The target is pyruvate kinase from Dehalobacter.

Target sequence, possibly a single domain: MNGVIDRFEGSVAVVEFDGNNRKNINLTDLPAGIKEGDIVVFNDGKWQLDQNQTARLKAEIDILARDVFE

Starting antibody Fv, numbered sequentially along each chain: VH: QVQLVESGGGVVRPGRSLRLSCAASGFSFFGIIMNWVRQAPGKGLEWVAYINDLFDSKKYRDSVKGRFTISRDDSKNTLYLQMNSLRTEDTAVYYCARFIDFFVIKRIGGKVSNVWGLGTTVTVSS VL: DIVMTQSPLSLSVTPGEPASISCRSSQSLVDSDGDNYLDWYLQKPGHSPQLLIYLGSKRASGVPDRFSGSGSGTEYTLKISRVEAEDVGVYYCMQTLQKPYTFGQGTKLEIK

Here is the predicted structure of the unmutated complex.
Amino acid sequence: MNGVIDRFEGSVAVVEFDGNNRKNINLTDLPAGIKEGDIVVFNDGKWQLDQNQTARLKAEIDILARDVFE
Amino acid sequence: QVQLVESGGGVVRPGRSLRLSCAASGFSFFGIIMNWVRQAPGKGLEWVAYINDLFDSKKYRDSVKGRFTISRDDSKNTLYLQMNSLRTEDTAVYYCARFIDFFVIKRIGGKVSNVWGLGTTVTVSS
Amino acid sequence: DIVMTQSPLSLSVTPGEPASISCRSSQSLVDSDGDNYLDWYLQKPGHSPQLLIYLGSKRASGVPDRFSGSGSGTEYTLKISRVEAEDVGVYYCMQTLQKPYTFGQGTKLEIK
Repeated sequence: MNGVIDRFEGSVAVVEFDGNNRKNINLTDLPAGIKEGDIVVFNDGKWQLDQNQTARLKAEIDILARDVFE
Repeated sequence: QVQLVESGGGVVRPGRSLRLSCAASGFSFFGIIMNWVRQAPGKGLEWVAYINDLFDSKKYRDSVKGRFTISRDDSKNTLYLQMNSLRTEDTAVYYCARFIDFFVIKRIGGKVSNVWGLGTTVTVSS
Repeated sequence: DIVMTQSPLSLSVTPGEPASISCRSSQSLVDSDGDNYLDWYLQKPGHSPQLLIYLGSKRASGVPDRFSGSGSGTEYTLKISRVEAEDVGVYYCMQTLQKPYTFGQGTKLEIK
């Protein structure tokens, strides 16, 4: 199960799943140092940062943004 | 340029199977919601299924659950719809469509364009 | 499922005159982020659908500024300030708030 960190609200992160499906996850349940745009995967009862997919998403957003705003 | 080309439609009897293909070019599937949408003769649009690469998820309308399977082959940049146990009410033009995920849309901030293929016709009749 | 209801289902417009199409949803299309999860599409005769408006009011790439979307919650409107011959076709609203994504019945626009 993959999600992307959309934003932080107090003690929770709002995590987007499956397009518009958003859920609040307690920051204590997420990896330390988590940031907006990070992709997290639920494995073996805990959330882990997916660094590879996080980097891929950032690169794709940068490509799309350059095509639109340049 | 972004382009979608569907194939695999045909005329089949009820209970049979077809596999639709959608060849995509000009974009990667990452961050993209790929959809199948159908249109019965003389009727409006009906969403069928999607696959969201960003979240590794698949969703189906209730009337096709258990019969249809959406999938993709990243090496061929191709989307599939496996349609089993076809019924006469599945008769339609099937479109492949690219939607960009909302997280990505909000980050790019600019104008967005969704892309639809030309459609492939599926006719299920006795 | 969220039911999408369009009005009118058919519309005849003199070229150069405005047109307005309404779309009502059975429940709010506003998510916790404040955005309106409602798209507008045009299907020209013999063609596949093309996106006009997304997130309630944003024009898709390449869409002329005579097309505008407005509304929030359960009621949305597509307006065409001056109808042109190329605008003929069937207009659909679609909600993207939750699955199954659902379309309105369509509004056929014709030129008088």

All structures and binding changes here are computed predictions, unconfirmed by measurement.

## Design 1: Heavy-chain F55→D, light-chain S32→G

Heavy-chain F55 lies against target G3, V4, E16, F17 and D18, while light-chain S32 grazes target R7 and R22. Combining F55→D with S32→G is likely a setback, so the starting antibody remains the current lead. No reliable pose emerges. Trading an aromatic ring for a negative charge beside two target acids is a plausible cause, though neither edit is tested alone.

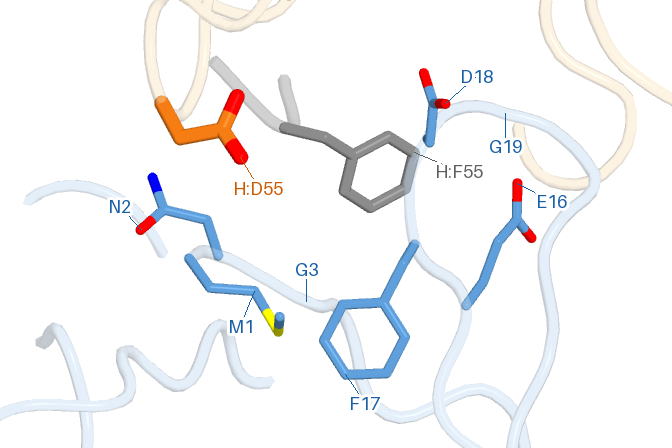
Heavy-chain F55→D overlaid on the earlier pose near target G3, E16, F17 and D18, with the old side chain gray, the new one orange and target residues blue. The close-ups each come from a single predicted structure, whose polar contacts are dashed; a bond that most other predictions lack is treated as absent in the text.

## Design 2: Light-chain Y37→F

Light-chain Y37 rests against target N20 and hydrogen-bonds to target R22. Our model estimates that Y37→F greatly boosts binding, making this the current lead.

The ring still meets target N20. Elsewhere, heavy-chain K106 gains a salt bridge to target E16, and light-chain L97 gains a backbone hydrogen bond to target N20. Removing the hydroxyl may let the surrounding loops settle more favorably.

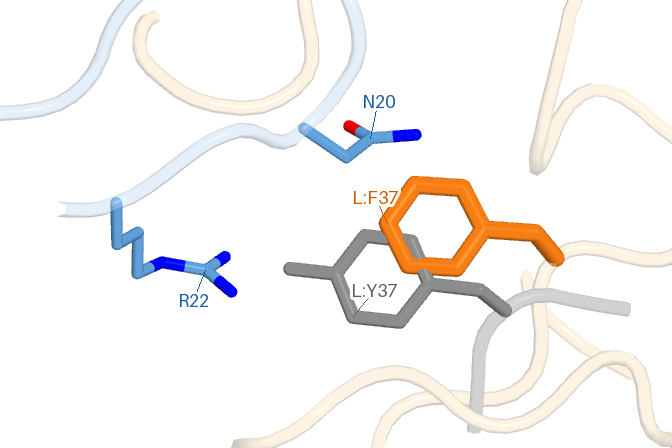
Light-chain Y37→F beside target N20 and R22.

## Design 3: Heavy-chain F30→Y

Heavy-chain F30 contacts target I39 and the helical residues Q53, R56, L57 and E60. With F30→Y, binding is likely to be comparable, and the current lead stays. Tyrosine adds hydrogen bonding to target Q53 but stops contacting I39 and E60, so the gains and losses may cancel.

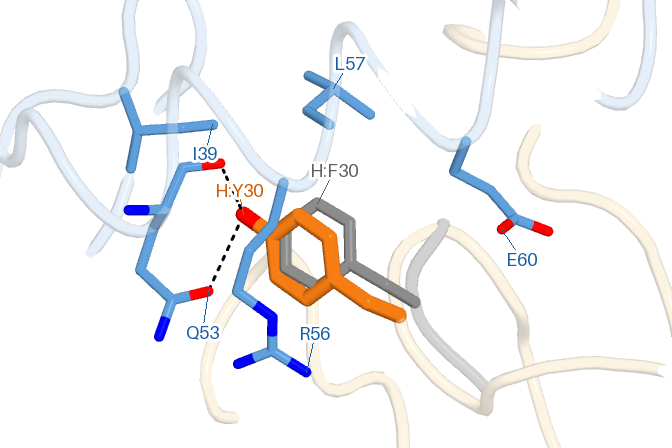
Heavy-chain F30→Y among target I39, Q53, R56, L57 and E60.

## Design 4: Heavy-chain R107→G

Heavy-chain R107 forms salt bridges with target D6 and E36, hydrogen-bonds to the D6 backbone and leans on I61. In the R107→G variant, the predicted interaction is severely weakened. The model cannot place this antibody with confidence. Glycine offers neither charge nor bulk, and its flexibility may also loosen CDR-H3.

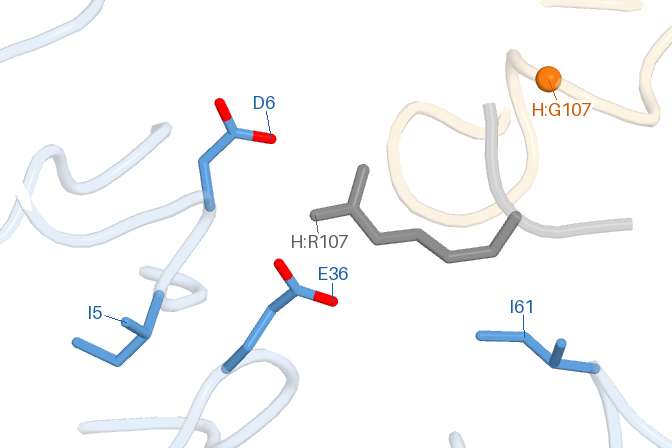
Heavy-chain R107→G overlaid on the earlier pose near target D6, E36 and I61.

## Design 5: Heavy-chain S57→E

Heavy-chain S57 sits against target D18 and hydrogen-bonds to it. S57→E is likely a step backward. Glutamate still touches D18, but the hydrogen bond gives way to neighboring negative charges, which probably repel. The salt bridges from heavy-chain K106 to target E16 and heavy-chain R107 to target E36 also disappear.

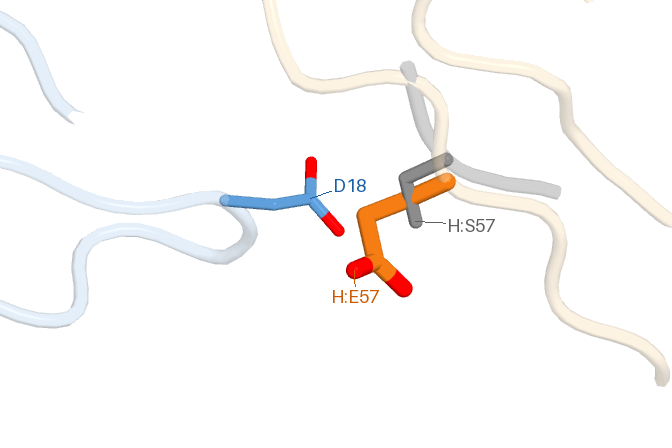
Heavy-chain S57→E beside target D18.

## Design 6: Heavy-chain D53→A, light-chain D35→N

Heavy-chain D53 only brushes target R56, and light-chain D35 has no stable target contact. Our model estimates that D53→A and D35→N together improve binding, so both join the current lead.

The alanine has no steady partner, the asparagine grazes target R22, and heavy-chain R107 loses its salt bridge to target E36. These contacts do not explain the gain, although shedding negative charge may suit an acid-rich target.

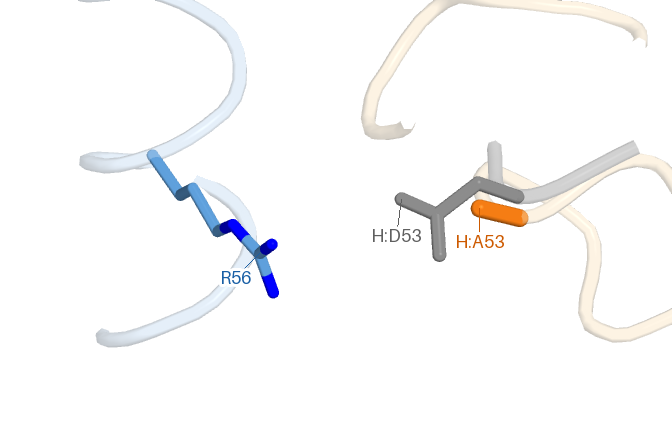
Heavy-chain D53→A near target R56.

## Design 7: Heavy-chain S57→T

Heavy-chain S57 still hydrogen-bonds to target D18. If S57→T is made, binding is likely to be similar, so serine stays. Threonine keeps that bond, suggesting that a small hydroxyl-bearing side chain is what suits this spot. Heavy-chain N52 also settles against target D18, and light-chain S32 hydrogen-bonds to target R22, without evident benefit.

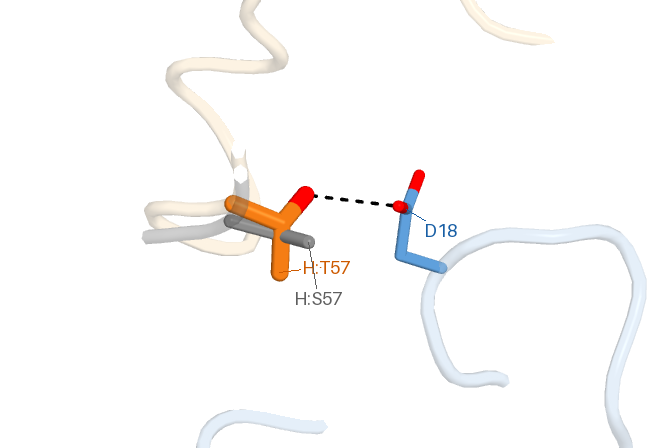
Heavy-chain S57→T beside target D18.

## Design 8: Heavy-chain N52→K and R98→W

Heavy-chain N52 hydrogen-bonds to target D18, while heavy-chain R98 skims target L64. In the variant with N52→K and R98→W, the modelled interaction is weakened.

Lysine only grazes target E16, and tryptophan finds no lasting contact. The antibody shifts, picking up contacts with target N2, V4 and N20 but separating heavy-chain Y50 from target D18. Disrupted bonding around D18 may be the cost, though either edit could drive the shift.

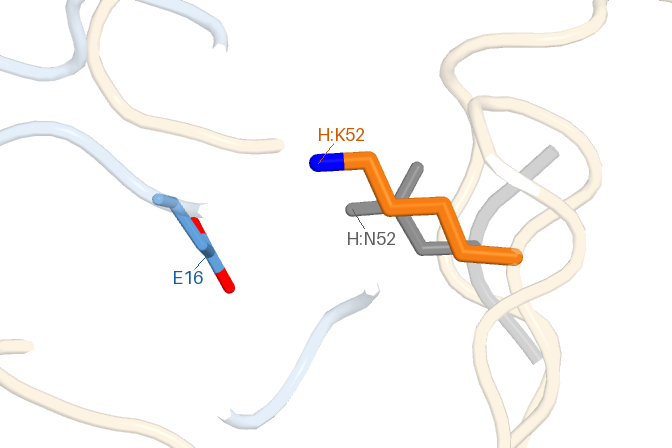
Heavy-chain N52→K near target E16, with the old binder overlaid on the new pose.

## Design 9: Light-chain D33→W and K99→H

Light-chain D33 forms salt bridges with target R7 and R22, despite lying near target D6. Light-chain K99 lightly touches target D18 and G19. Pairing D33→W with K99→H is likely a setback. Tryptophan lies against target V14 and R22, while histidine makes no consistent contact. The new packing probably fails to repay the lost salt bridges, but the two edits' effects cannot be separated.

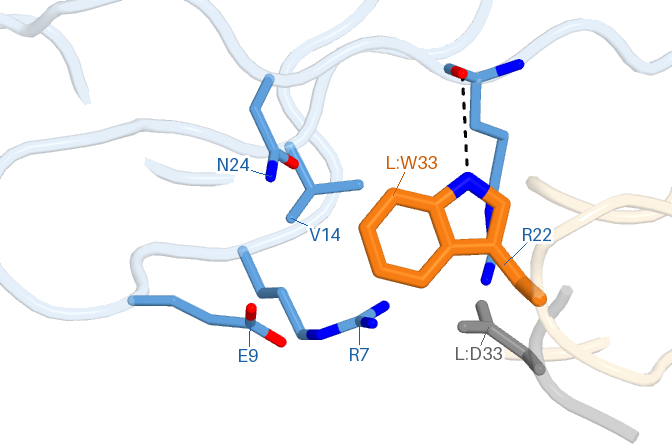
Light-chain D33→W near target R7, V14 and R22.

## Design 10: Heavy-chain F102→L, light-chain S32→D

Heavy-chain F102 has glancing contact with target E16, N20 and R22, and light-chain S32 brushes that same arginine. Our model estimates that F102→L with S32→D diminishes binding.

Leucine just reaches target R22, and aspartate finds no stable partner. Heavy-chain K106 loses its salt bridge to target E16 and sits near the positive target R7, so the harm may be indirect.

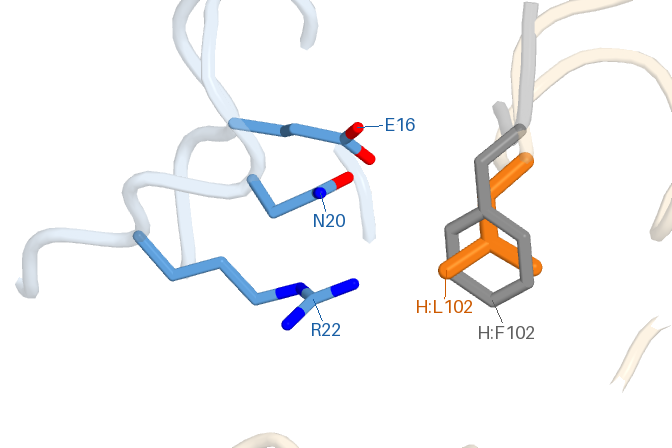
Heavy-chain F102→L near target E16, N20 and R22.

## Design 11: Light-chain K99→A

Light-chain K99 makes only marginal contact with target D18 and G19. With K99→A, binding is likely to be better, and the edit enters the current lead. Alanine makes no steady target contact, so the interface offers no clear explanation. Perhaps a long, flexible lysine costs more to accommodate than it returns.

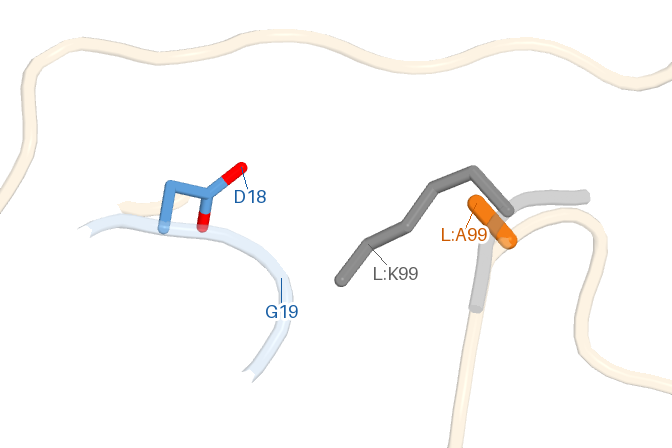
Light-chain K99→A near target D18 and G19.

## Design 12: Heavy-chain S57→R and K106→S

Heavy-chain S57 hydrogen-bonds to target D18, and heavy-chain K106 forms salt bridges with target D6 and E16 while sitting near R22. In the variant carrying S57→R and K106→S, the computed interaction is greatly weakened. There is no dependable pose to inspect. Arginine may crowd a site that suits serine and threonine, the lysine's charge pairing may be missed, or both.

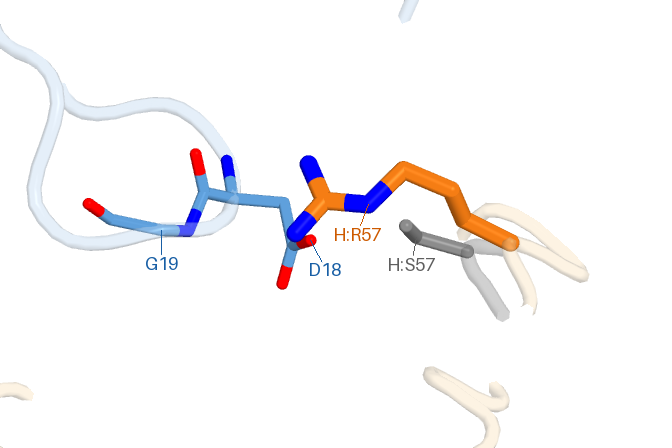
Heavy-chain S57→R overlaid on the earlier pose near target D18 and G19.

## Design 13: Heavy-chain F30→Q and I32→F

Heavy-chain F30 rests on target I39, Q53, R56 and L57, and heavy-chain I32 meets target L64. F30→Q with I32→F is likely an improvement, and both edits pass into the current lead.

Glutamine hydrogen-bonds to target Q53 while staying against R56 and L57, and the new phenylalanine spans target E60 and L64. This may fit the helical surface better, despite lost contacts elsewhere with target D6 and A65. Neither edit can be credited alone.

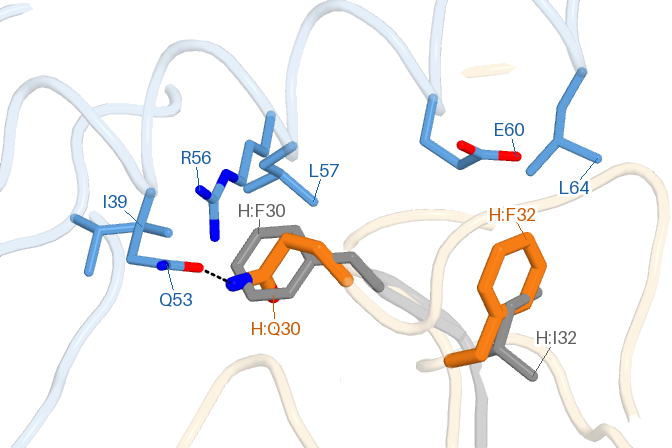
Heavy-chain F30→Q and I32→F along target Q53, R56, L57, E60 and L64.

## Design 14: Light-chain D31→L

Light-chain D31 forms a salt bridge with target R22. Our model estimates that D31→L sharply reduces binding. It yields no trustworthy pose, but leucine is roughly aspartate's shape without the charge, which points to the salt bridge as the important loss.

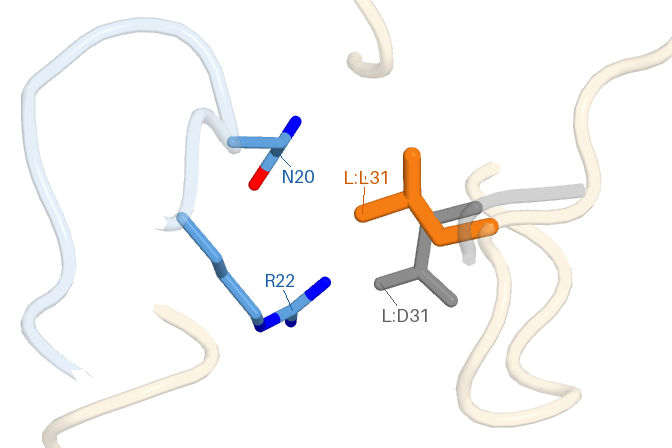
Light-chain D31→L overlaid on the earlier pose near target N20 and R22.

## Design 15: Heavy-chain G110→T, light-chain F37→Y

Heavy-chain G110 skims target V68, and light-chain F37 lies against target N20. If G110→T and F37→Y are made, binding is likely to be far poorer.

Threonine presses against target V68 and tyrosine hydrogen-bonds to target N20, but light-chain D33 loses its salt bridge to target R7. Design 2 makes the restored hydroxyl a suspect, although replacing glycine could also strain CDR-H3.

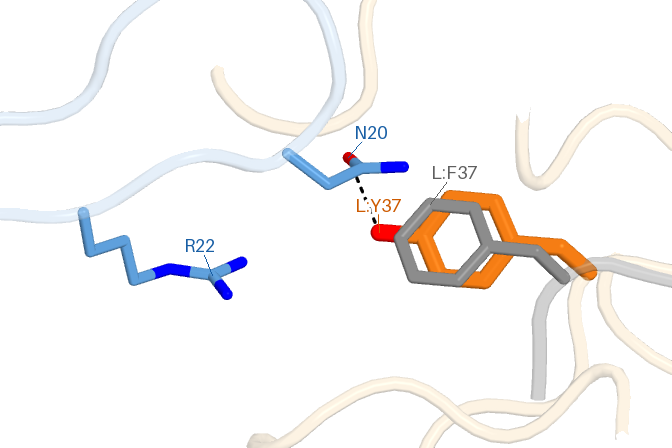
Light-chain F37→Y beside target N20 and R22.

## What this target wants

The best of the series is design 13, predicted to bind far better than the start. It carries heavy-chain F30→Q, I32→F and D53→A, with light-chain D35→N, Y37→F and K99→A.

Final sequence: VH: QVQLVESGGGVVRPGRSLRLSCAASGFSFQGFIMNWVRQAPGKGLEWVAYINALFDSKKYRDSVKGRFTISRDDSKNTLYLQMNSLRTEDTAVYYCARFIDFFVIKRIGGKVSNVWGLGTTVTVSS VL: DIVMTQSPLSLSVTPGEPASISCRSSQSLVDSDGNNFLDWYLQKPGHSPQLLIYLGSKRASGVPDRFSGSGSGTEYTLKISRVEAEDVGVYYCMQTLQAPYTFGQGTKLEIK

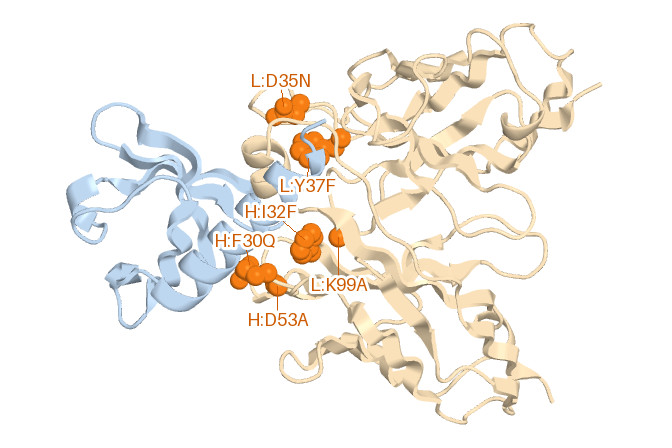
The final complex, with the target pale blue, the binder pale orange and side chains that differ from the start as orange spheres.

The predictions favor locally matched charges: positive heavy-chain K106 and R107 at target D6, with the lysine also reaching E16, and negative light-chain D31 and D33 at target R22, with the latter also reaching R7. Around target D18, they favor neutral hydrogen-bond donors, namely heavy-chain Y50, N52 and serine or threonine at 57.

Nonpolar packing carries much of the remaining modelled interface. Heavy-chain L54, F55 and F103 cover the patch around target V4, while heavy-chain V104 and I108 meet target I61 and L64. Along that helical face, the predictions favor a polar heavy-chain Q30 paired with an aromatic F32. On the light chain, they prefer phenylalanine at 37, against target N20, and a small alanine at 99.

They argue against placing acids beside target D18, stripping the charge from heavy-chain R107 or light-chain D31, and restoring the hydroxyl at light-chain 37, even though it can form a hydrogen bond.